# Antibody Fv variants against a mitochondrial acyl carrier protein

The target was the carrier domain of mitochondrial acyl carrier protein from Neurospora crassa.

Target sequence: DEVFSRIAQVLSGFDKVNDPKNITETAHFANDLGLDSLDTVEVVMAIEEEFSIEIPDKDADQIHSVDKAVEYILSQP

Starting Fv, numbered sequentially along each chain: VH: QVQLVQSGAEVKKPGASVKVSCKAFGYNFEIEAIHWVRQAPGQGLEWVGWIIISIDDTRYAQKFQGRVTMTRDTSISTAYMELSRLRSDDTAVYYCARGLFTRRRIEVSWGQGTMVTVSS VL: DIQMTQSPSSVSASVGDRVTIACQASQYIANRLNWYQQRPGKAPQLLIYKASTLASGVPSRFSGSGSGTDFTLTINSLQPEDFATYYCQQDYSLPYTFGGGTKLEIK

Computed backbone of the complex, before any changes:
Amino acid sequence: DEVFSRIAQVLSGFDKVNDPKNITETAHFANDLGLDSLDTVEVVMAIEEEFSIEIPDKDADQIHSVDKAVEYILSQP
Amino acid sequence: QVQLVQSGAEVKKPGASVKVSCKAFGYNFEIEAIHWVRQAPGQGLEWVGWIIISIDDTRYAQKFQGRVTMTRDTSISTAYMELSRLRSDDTAVYYCARGLFTRRRIEVSWGQGTMVTVSS
Amino acid sequence: DIQMTQSPSSVSASVGDRVTIACQASQYIANRLNWYQQRPGKAPQLLIYKASTLASGVPSRFSGSGSGTDFTLTINSLQPEDFATYYCQQDYSLPYTFGGGTKLEIK
Repeated sequence: DEVFSRIAQVLSGFDKVNDPKNITETAHFANDLGLDSLDTVEVVMAIEEEFSIEIPDKDADQIHSVDKAVEYILSQP
Repeated sequence: QVQLVQSGAEVKKPGASVKVSCKAFGYNFEIEAIHWVRQAPGQGLEWVGWIIISIDDTRYAQKFQGRVTMTRDTSISTAYMELSRLRSDDTAVYYCARGLFTRRRIEVSWGQGTMVTVSS
Repeated sequence: DIQMTQSPSSVSASVGDRVTIACQASQYIANRLNWYQQRPGKAPQLLIYKASTLASGVPSRFSGSGSGTDFTLTINSLQPEDFATYYCQQDYSLPYTFGGGTKLEIK
């Protein structure tokens, strides 16, 4: 999945990820990757830049895992 | 000092396979993808694909799908690209590269290139 | 796949000249356009990413502009070391694709 691969690349370059091997298709940002709430905001912002989109705050609040990020990106026009 | 060192030049016959290695030095090999890009003599650049080292995730350009396999061995910080069923138009310099498209910082390092010549 | 068309394919210029190189994408790519410089016998090096951001260590005489489908690399006051081949490349969608290159030669 192209979207997953691009999100995984973004996360693998993010030094706050506890172990890049934990970046799976369903990885939870906090529980699996060890990211705090500030880190999660930064991850969502990195995803916005990678895909050249804007994610409204209400939608960003729902993006707490890789699969949710993939789902959101795939739902965009 | 970040450095990517590739294996030496190869001469192959049509129908054979080639496996090019790319050994990384000076950074944590697992935190970035390795890209493979080729350049036929006198021609432009062509993206072959990438491998995300930490999770062994690969993506290939459509024209190489089914003929290319990218792998890595994290114990020796080495990435590999294998191209099978070679034909004369696969003659090119093959580069590995890191950092090509990272959002936060662009630290781009290229290997020295590996010439692969396919001739009958 | 997104096709990237560069023009011109070659240009002759003198030290001190201003040169522009165009790159056109076959479809919308936002600002996801990178420029590389390749000297003979060497690997390419990143000059510009996200259409207009200079990579680390790149002299300010290089600049990039454009968005959407039409992009330009400008080199002000050419120096001897700028005679090389320049490639544009999109990273908007896979597969990443490069333009055909523009060879910049000494007049």

All structures and binding outcomes here were predicted from modelled interfaces rather than measured.

## 1. Heavy p.Asp57Thr

Heavy p.Asp57Thr, in CDR-H2, was predicted to weaken binding sharply against the starting design, which remained the template. The aspartate had rested against target Phe4 and hydrogen-bonded to Ser5, whereas the threonine variant could not be placed with confidence. A neutral, branched side chain probably made a poor substitute for the carboxylate beside that serine.

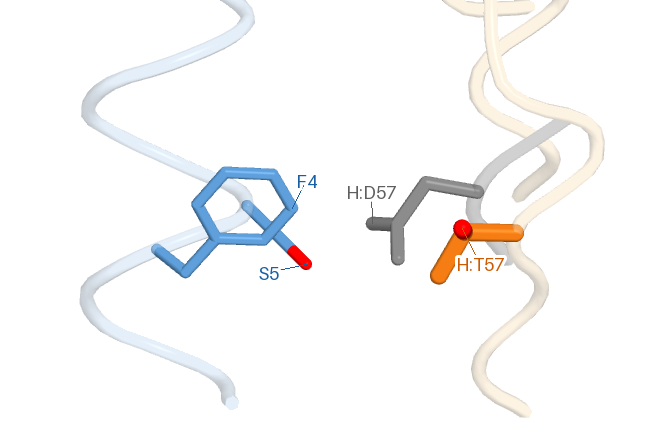
Heavy p.Asp57Thr beside target Phe4 and Ser5, with the old side chain gray, the new one orange and target residues blue. Here and below, any dashes link polar atoms that lie close in one sampled model; some don't hold up in repeat predictions, and the text doesn't count them.

## 2. Heavy p.Ile31Arg

With heavy p.Ile31Arg in CDR-H1, the Fv was predicted to bind far better and became the template. Isoleucine had offered only a main-chain hydrogen bond to target Ser12. Arginine kept it, packed against target Ser12 and Pro20, added a backbone-to-backbone bond with Gly13, and hydrogen-bonded to the backbone of Phe14, Val17 and Asn18. Its long reach and multiple donors likely suited the exposed carbonyls of this target loop.

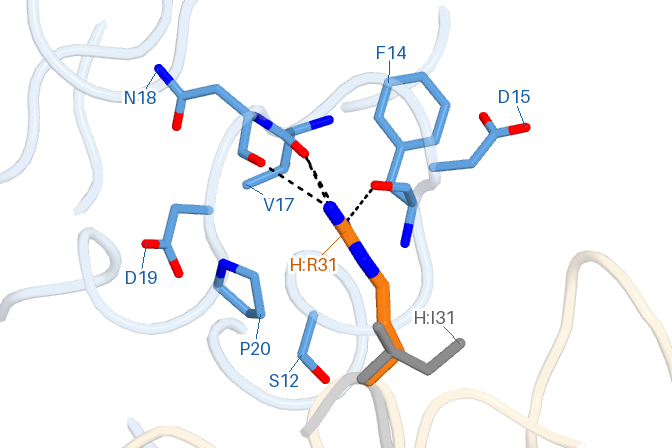
Heavy p.Ile31Arg with target Ser12, Phe14, Val17, Asn18 and Pro20.

## 3. Heavy p.Ser54Trp

The CDR-H2 change heavy p.Ser54Trp was predicted to weaken binding greatly and was dropped. Serine had sat against target Pro20, and with tryptophan no reliable complex emerged. The indole was presumably too large for so close an approach.

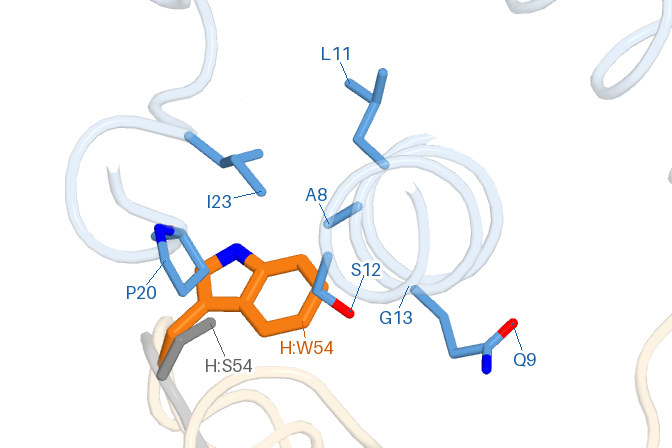
Heavy p.Ser54Trp, laid onto the template's pose, near target Ala8, Gln9, Ser12, Pro20 and Ile23.

## 4. Heavy p.Arg31Asp

Back in CDR-H1, the heavy p.Arg31Asp variant was predicted to bind far worse than the template. Arginine's bonds to the target loop gave way to an uncertain binding mode. Aspartate is short and, when charged, cannot donate to backbone carbonyls; nearby target Asp15 and Asp19 may also have repelled it.

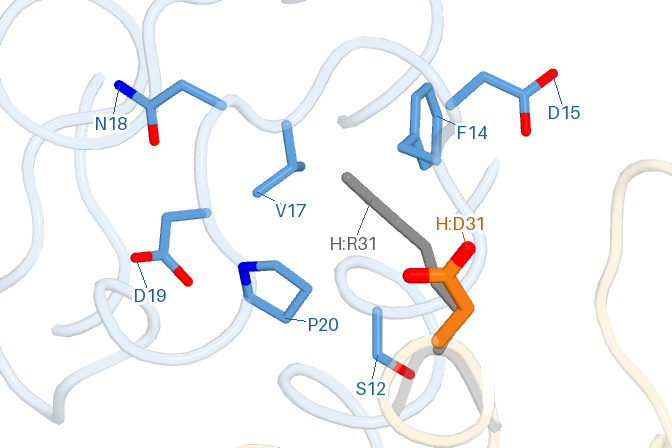
Heavy p.Arg31Asp with target Phe14, Asp15, Val17, Asn18 and Asp19.

## 5. Light p.Leu94Ala

Light p.Leu94Ala, in CDR-L3, was predicted to weaken binding severely, so leucine stayed. It had lain against target Glu2 and bonded to it through its own backbone, while the alanine variant had no dependable pose. Since alanine could in principle make the same backbone bond, lost side-chain packing was the likelier cause.

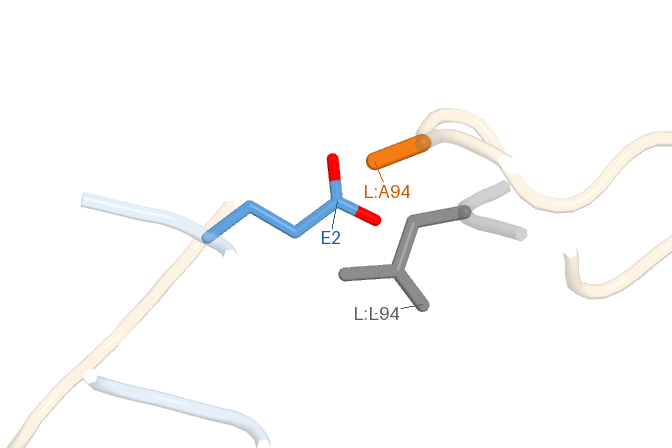
Light p.Leu94Ala beside target Glu2.

## 6. Heavy p.Arg104Asn

Predicted binding was about the same after heavy p.Arg104Asn in CDR-H3, and the template stood. Arginine had leaned on target Phe14, whereas asparagine only grazed Glu49. The Phe14 contact apparently contributed little.

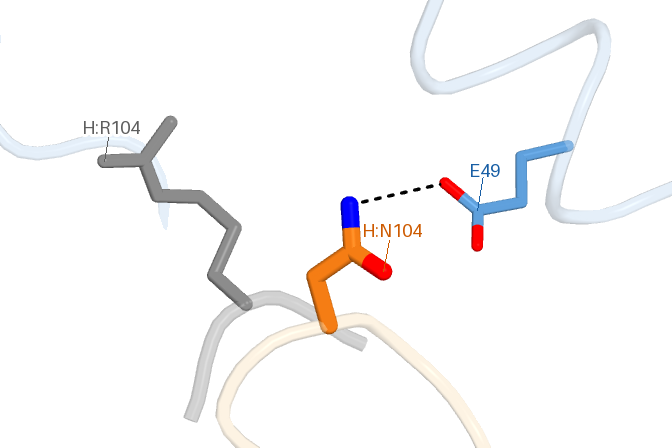
Heavy p.Arg104Asn near target Glu49, with the old binder laid onto the new pose.

## 7. Light p.Tyr92Glu

The variant carrying light p.Tyr92Glu in CDR-L3 was predicted to bind much worse and was set aside. Tyrosine's backbone had hydrogen-bonded to target Arg6, but glutamate left the complex poorly defined, despite a charge complementary to that arginine. A main-chain contact alone did not explain this; the ring may have helped hold the antibody loop in position.

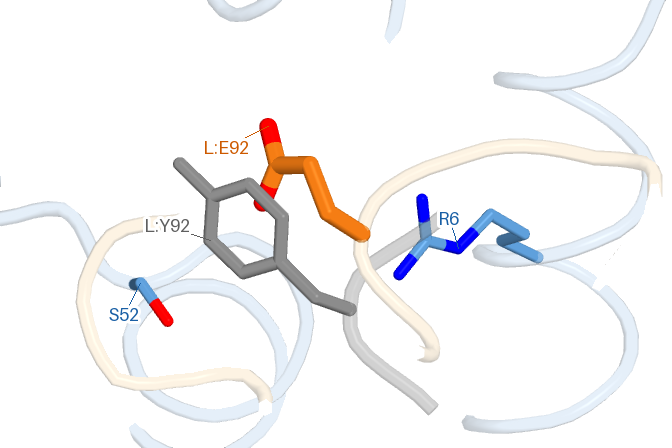
Light p.Tyr92Glu with target Arg6 and Ser52.

## 8. Light p.Lys50His

In CDR-L2, light p.Lys50His left predicted binding essentially unchanged and was not adopted. Lysine had formed a salt bridge with target Glu49, which histidine scarcely reached. Surface ion pairs often gain little over hydration, which may be why this one was dispensable.

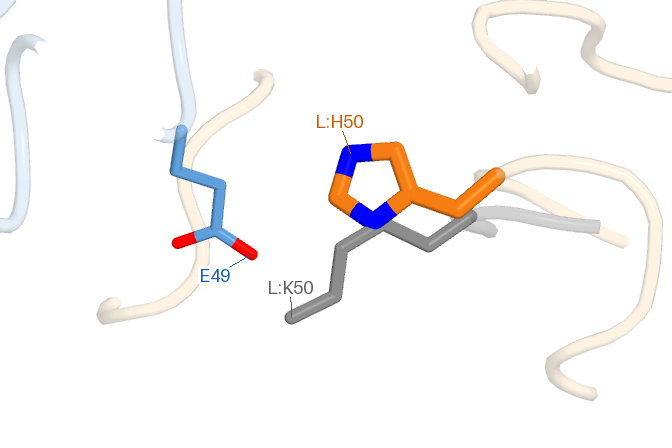
Light p.Lys50His beside target Glu49.

## 9. Heavy p.Arg31Leu

Heavy p.Arg31Leu was predicted to weaken binding greatly, and CDR-H1 kept its arginine. Leucine's side chain could not reproduce the hydrogen bonds to target Phe14, Val17 and Asn18, and the variant found no convincing placement. Hydrophobic bulk seemed no replacement for polar donors here.

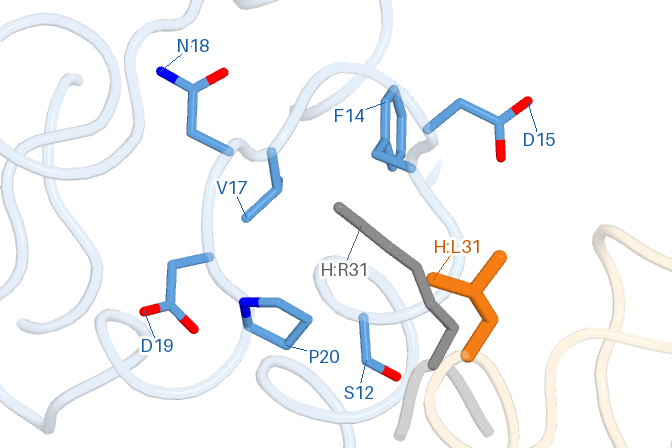
Heavy p.Arg31Leu with target Ser12, Phe14, Val17, Asn18 and Pro20.

## 10. Light p.Arg32Lys

Light p.Arg32Lys, in CDR-L1, was predicted to strengthen binding and entered the template. Lysine retained the salt bridge to target Glu50 and the hydrogen bond to its backbone, but lacked arginine's packing on Glu50 and bond to the Glu49 backbone. Both residues sat near the like charge of target Arg6. The contacts did not account for the gain, though the smaller cationic group may have been easier to accommodate there.

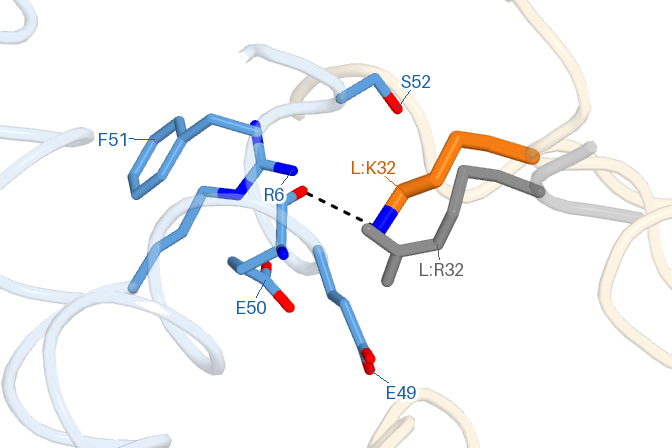
Light p.Arg32Lys with target Arg6, Glu49 and Glu50.

## 11. Heavy p.Glu32Gly

After heavy p.Glu32Gly in CDR-H1, the Fv was predicted to bind better, and the change was carried forward. Glutamate had only brushed target Ser12, whereas glycine's backbone hydrogen-bonded to both its main chain and side chain. Neighbouring heavy Arg31 gave up its contacts with target Ser12 and Gly13 and settled against Asp15, while light Lys32 gained packing on target Glu50. Removing the side chain probably let the CDR backbone approach the target helix more closely.

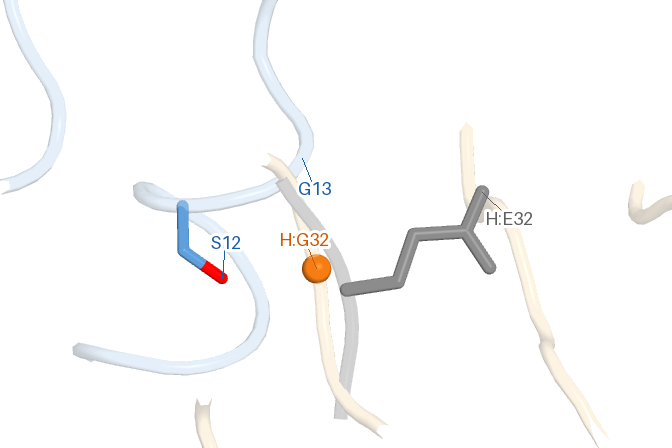
Heavy p.Glu32Gly beside target Ser12 and Gly13.

## 12. Heavy p.Arg31Ile

Restoring the starting residue with heavy p.Arg31Ile was predicted to weaken binding, so the template held. Arginine had bonded to the backbone of target Phe14 and Val17 and packed against Asp15 and Pro20; isoleucine merely skimmed Ser12 and Gly13. Backbone bonds from heavy Gly32 to target Ser12 and from light Asp91 to target Arg6 also disappeared. Light Lys32 no longer sat close to that arginine, but any relief of repulsion was apparently too small to compensate.

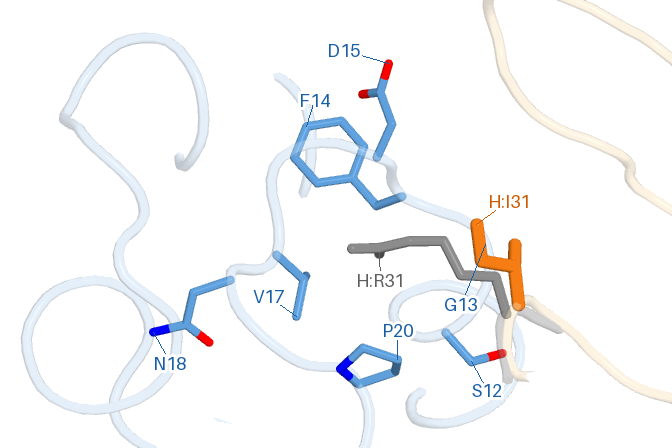
Heavy p.Arg31Ile with target Ser12, Gly13, Phe14, Asp15, Val17 and Pro20.

## 13. Heavy p.Ile52Pro

The CDR-H2 variant heavy p.Ile52Pro was predicted to bind far worse than the template. Isoleucine had covered target Ser5, Ala8 and Gln9 along one helix face, and proline yielded no trustworthy arrangement of the partners. It may have both reduced that packing and distorted the CDR backbone.

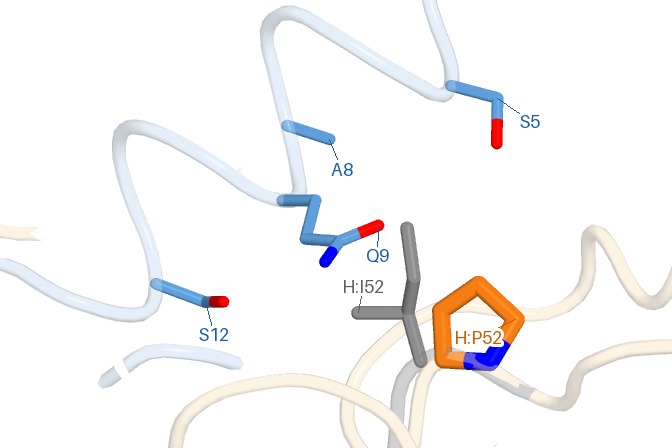
Heavy p.Ile52Pro with target Ser5, Ala8, Gln9 and Ser12.

## 14. Heavy p.Glu30Tyr

Heavy p.Glu30Tyr, in CDR-H1, was predicted to weaken binding sharply and was discarded. Glutamate, although near target Asp19, had formed a salt bridge with Lys21, against which tyrosine simply packed. Also lost were a heavy Gly32 bond to target Ser12, heavy Leu100 packing on target Gly13, and the light Lys32 bond to the target Glu50 backbone. The ion pair may therefore have helped seat the wider interface.

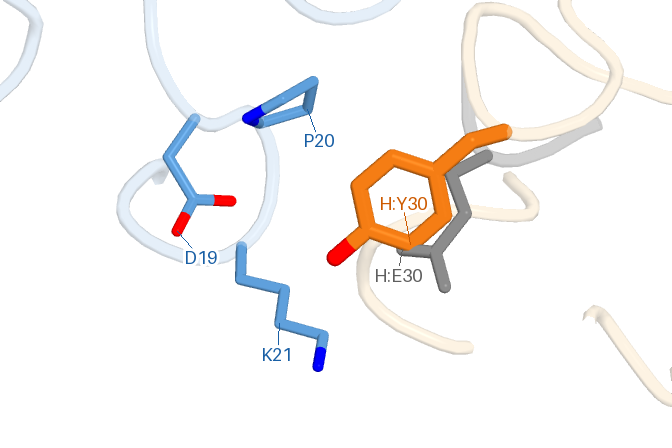
Heavy p.Glu30Tyr with target Asp19, Pro20 and Lys21.

## 15. Heavy p.Phe101Val

With heavy p.Phe101Val in CDR-H3, the Fv was predicted to bind about as well as the template, which was retained. Both residues made only glancing contact with target Gln9, suggesting that the ring added little.

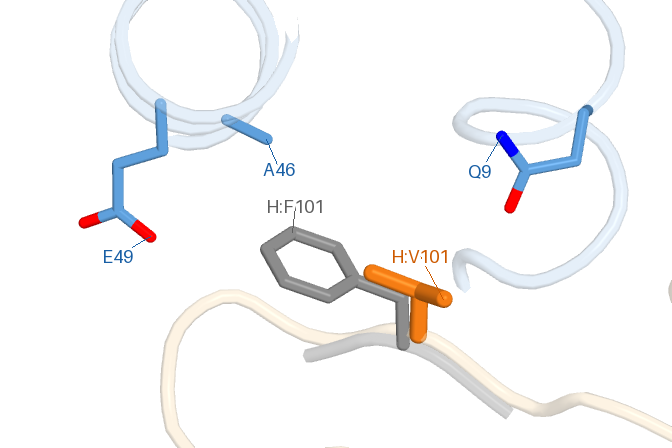
Heavy p.Phe101Val with target Gln9, Ala46 and Glu49.

## The final design and what the target favored

The best design combined heavy p.Ile31Arg, heavy p.Glu32Gly and light p.Arg32Lys. It was predicted to bind far better than the start, with a confidently modelled interface.

Final Fv: VH: QVQLVQSGAEVKKPGASVKVSCKAFGYNFERGAIHWVRQAPGQGLEWVGWIIISIDDTRYAQKFQGRVTMTRDTSISTAYMELSRLRSDDTAVYYCARGLFTRRRIEVSWGQGTMVTVSS VL: DIQMTQSPSSVSASVGDRVTIACQASQYIANKLNWYQQRPGKAPQLLIYKASTLASGVPSRFSGSGSGTDFTLTINSLQPEDFATYYCQQDYSLPYTFGGGTKLEIK

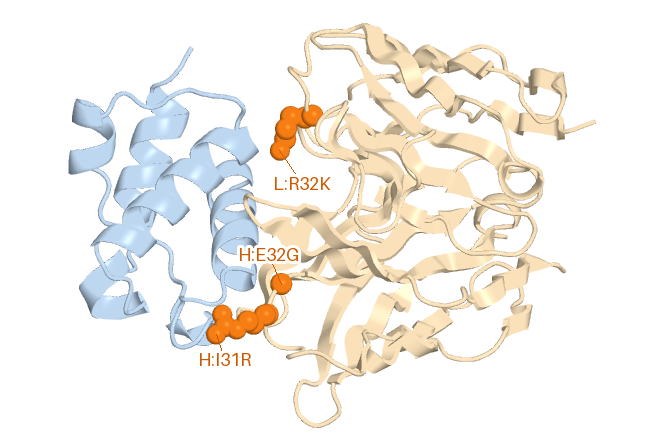
The final complex, with the target pale blue, the binder pale orange and side chains that differ from the start as orange spheres.

Around target Ser12 to Lys21, the predictions favored a CDR-H1 with a carboxylate at heavy 30 for Lys21, a long hydrogen-bond donor at heavy 31 for the loop backbone, and glycine at heavy 32 beside Ser12. Along the target's first helix, they favored hydrophobic packing from heavy Ile52 and light Leu94 and an acceptor at heavy Asp57. Heavy Trp50, Ile55 and Arg59 also lined this surface but were never varied. Near target Arg6 and Glu50, lysine was preferred to arginine at light 32, and tyrosine to glutamate at light 92.

The predictions argued against acidic or aliphatic residues at heavy 31, large aromatics at heavy 30 or 54, proline at heavy 52, threonine at heavy 57 and truncation at light 94. Heavy 101, heavy 104 and light 50 each tolerated the one replacement tried.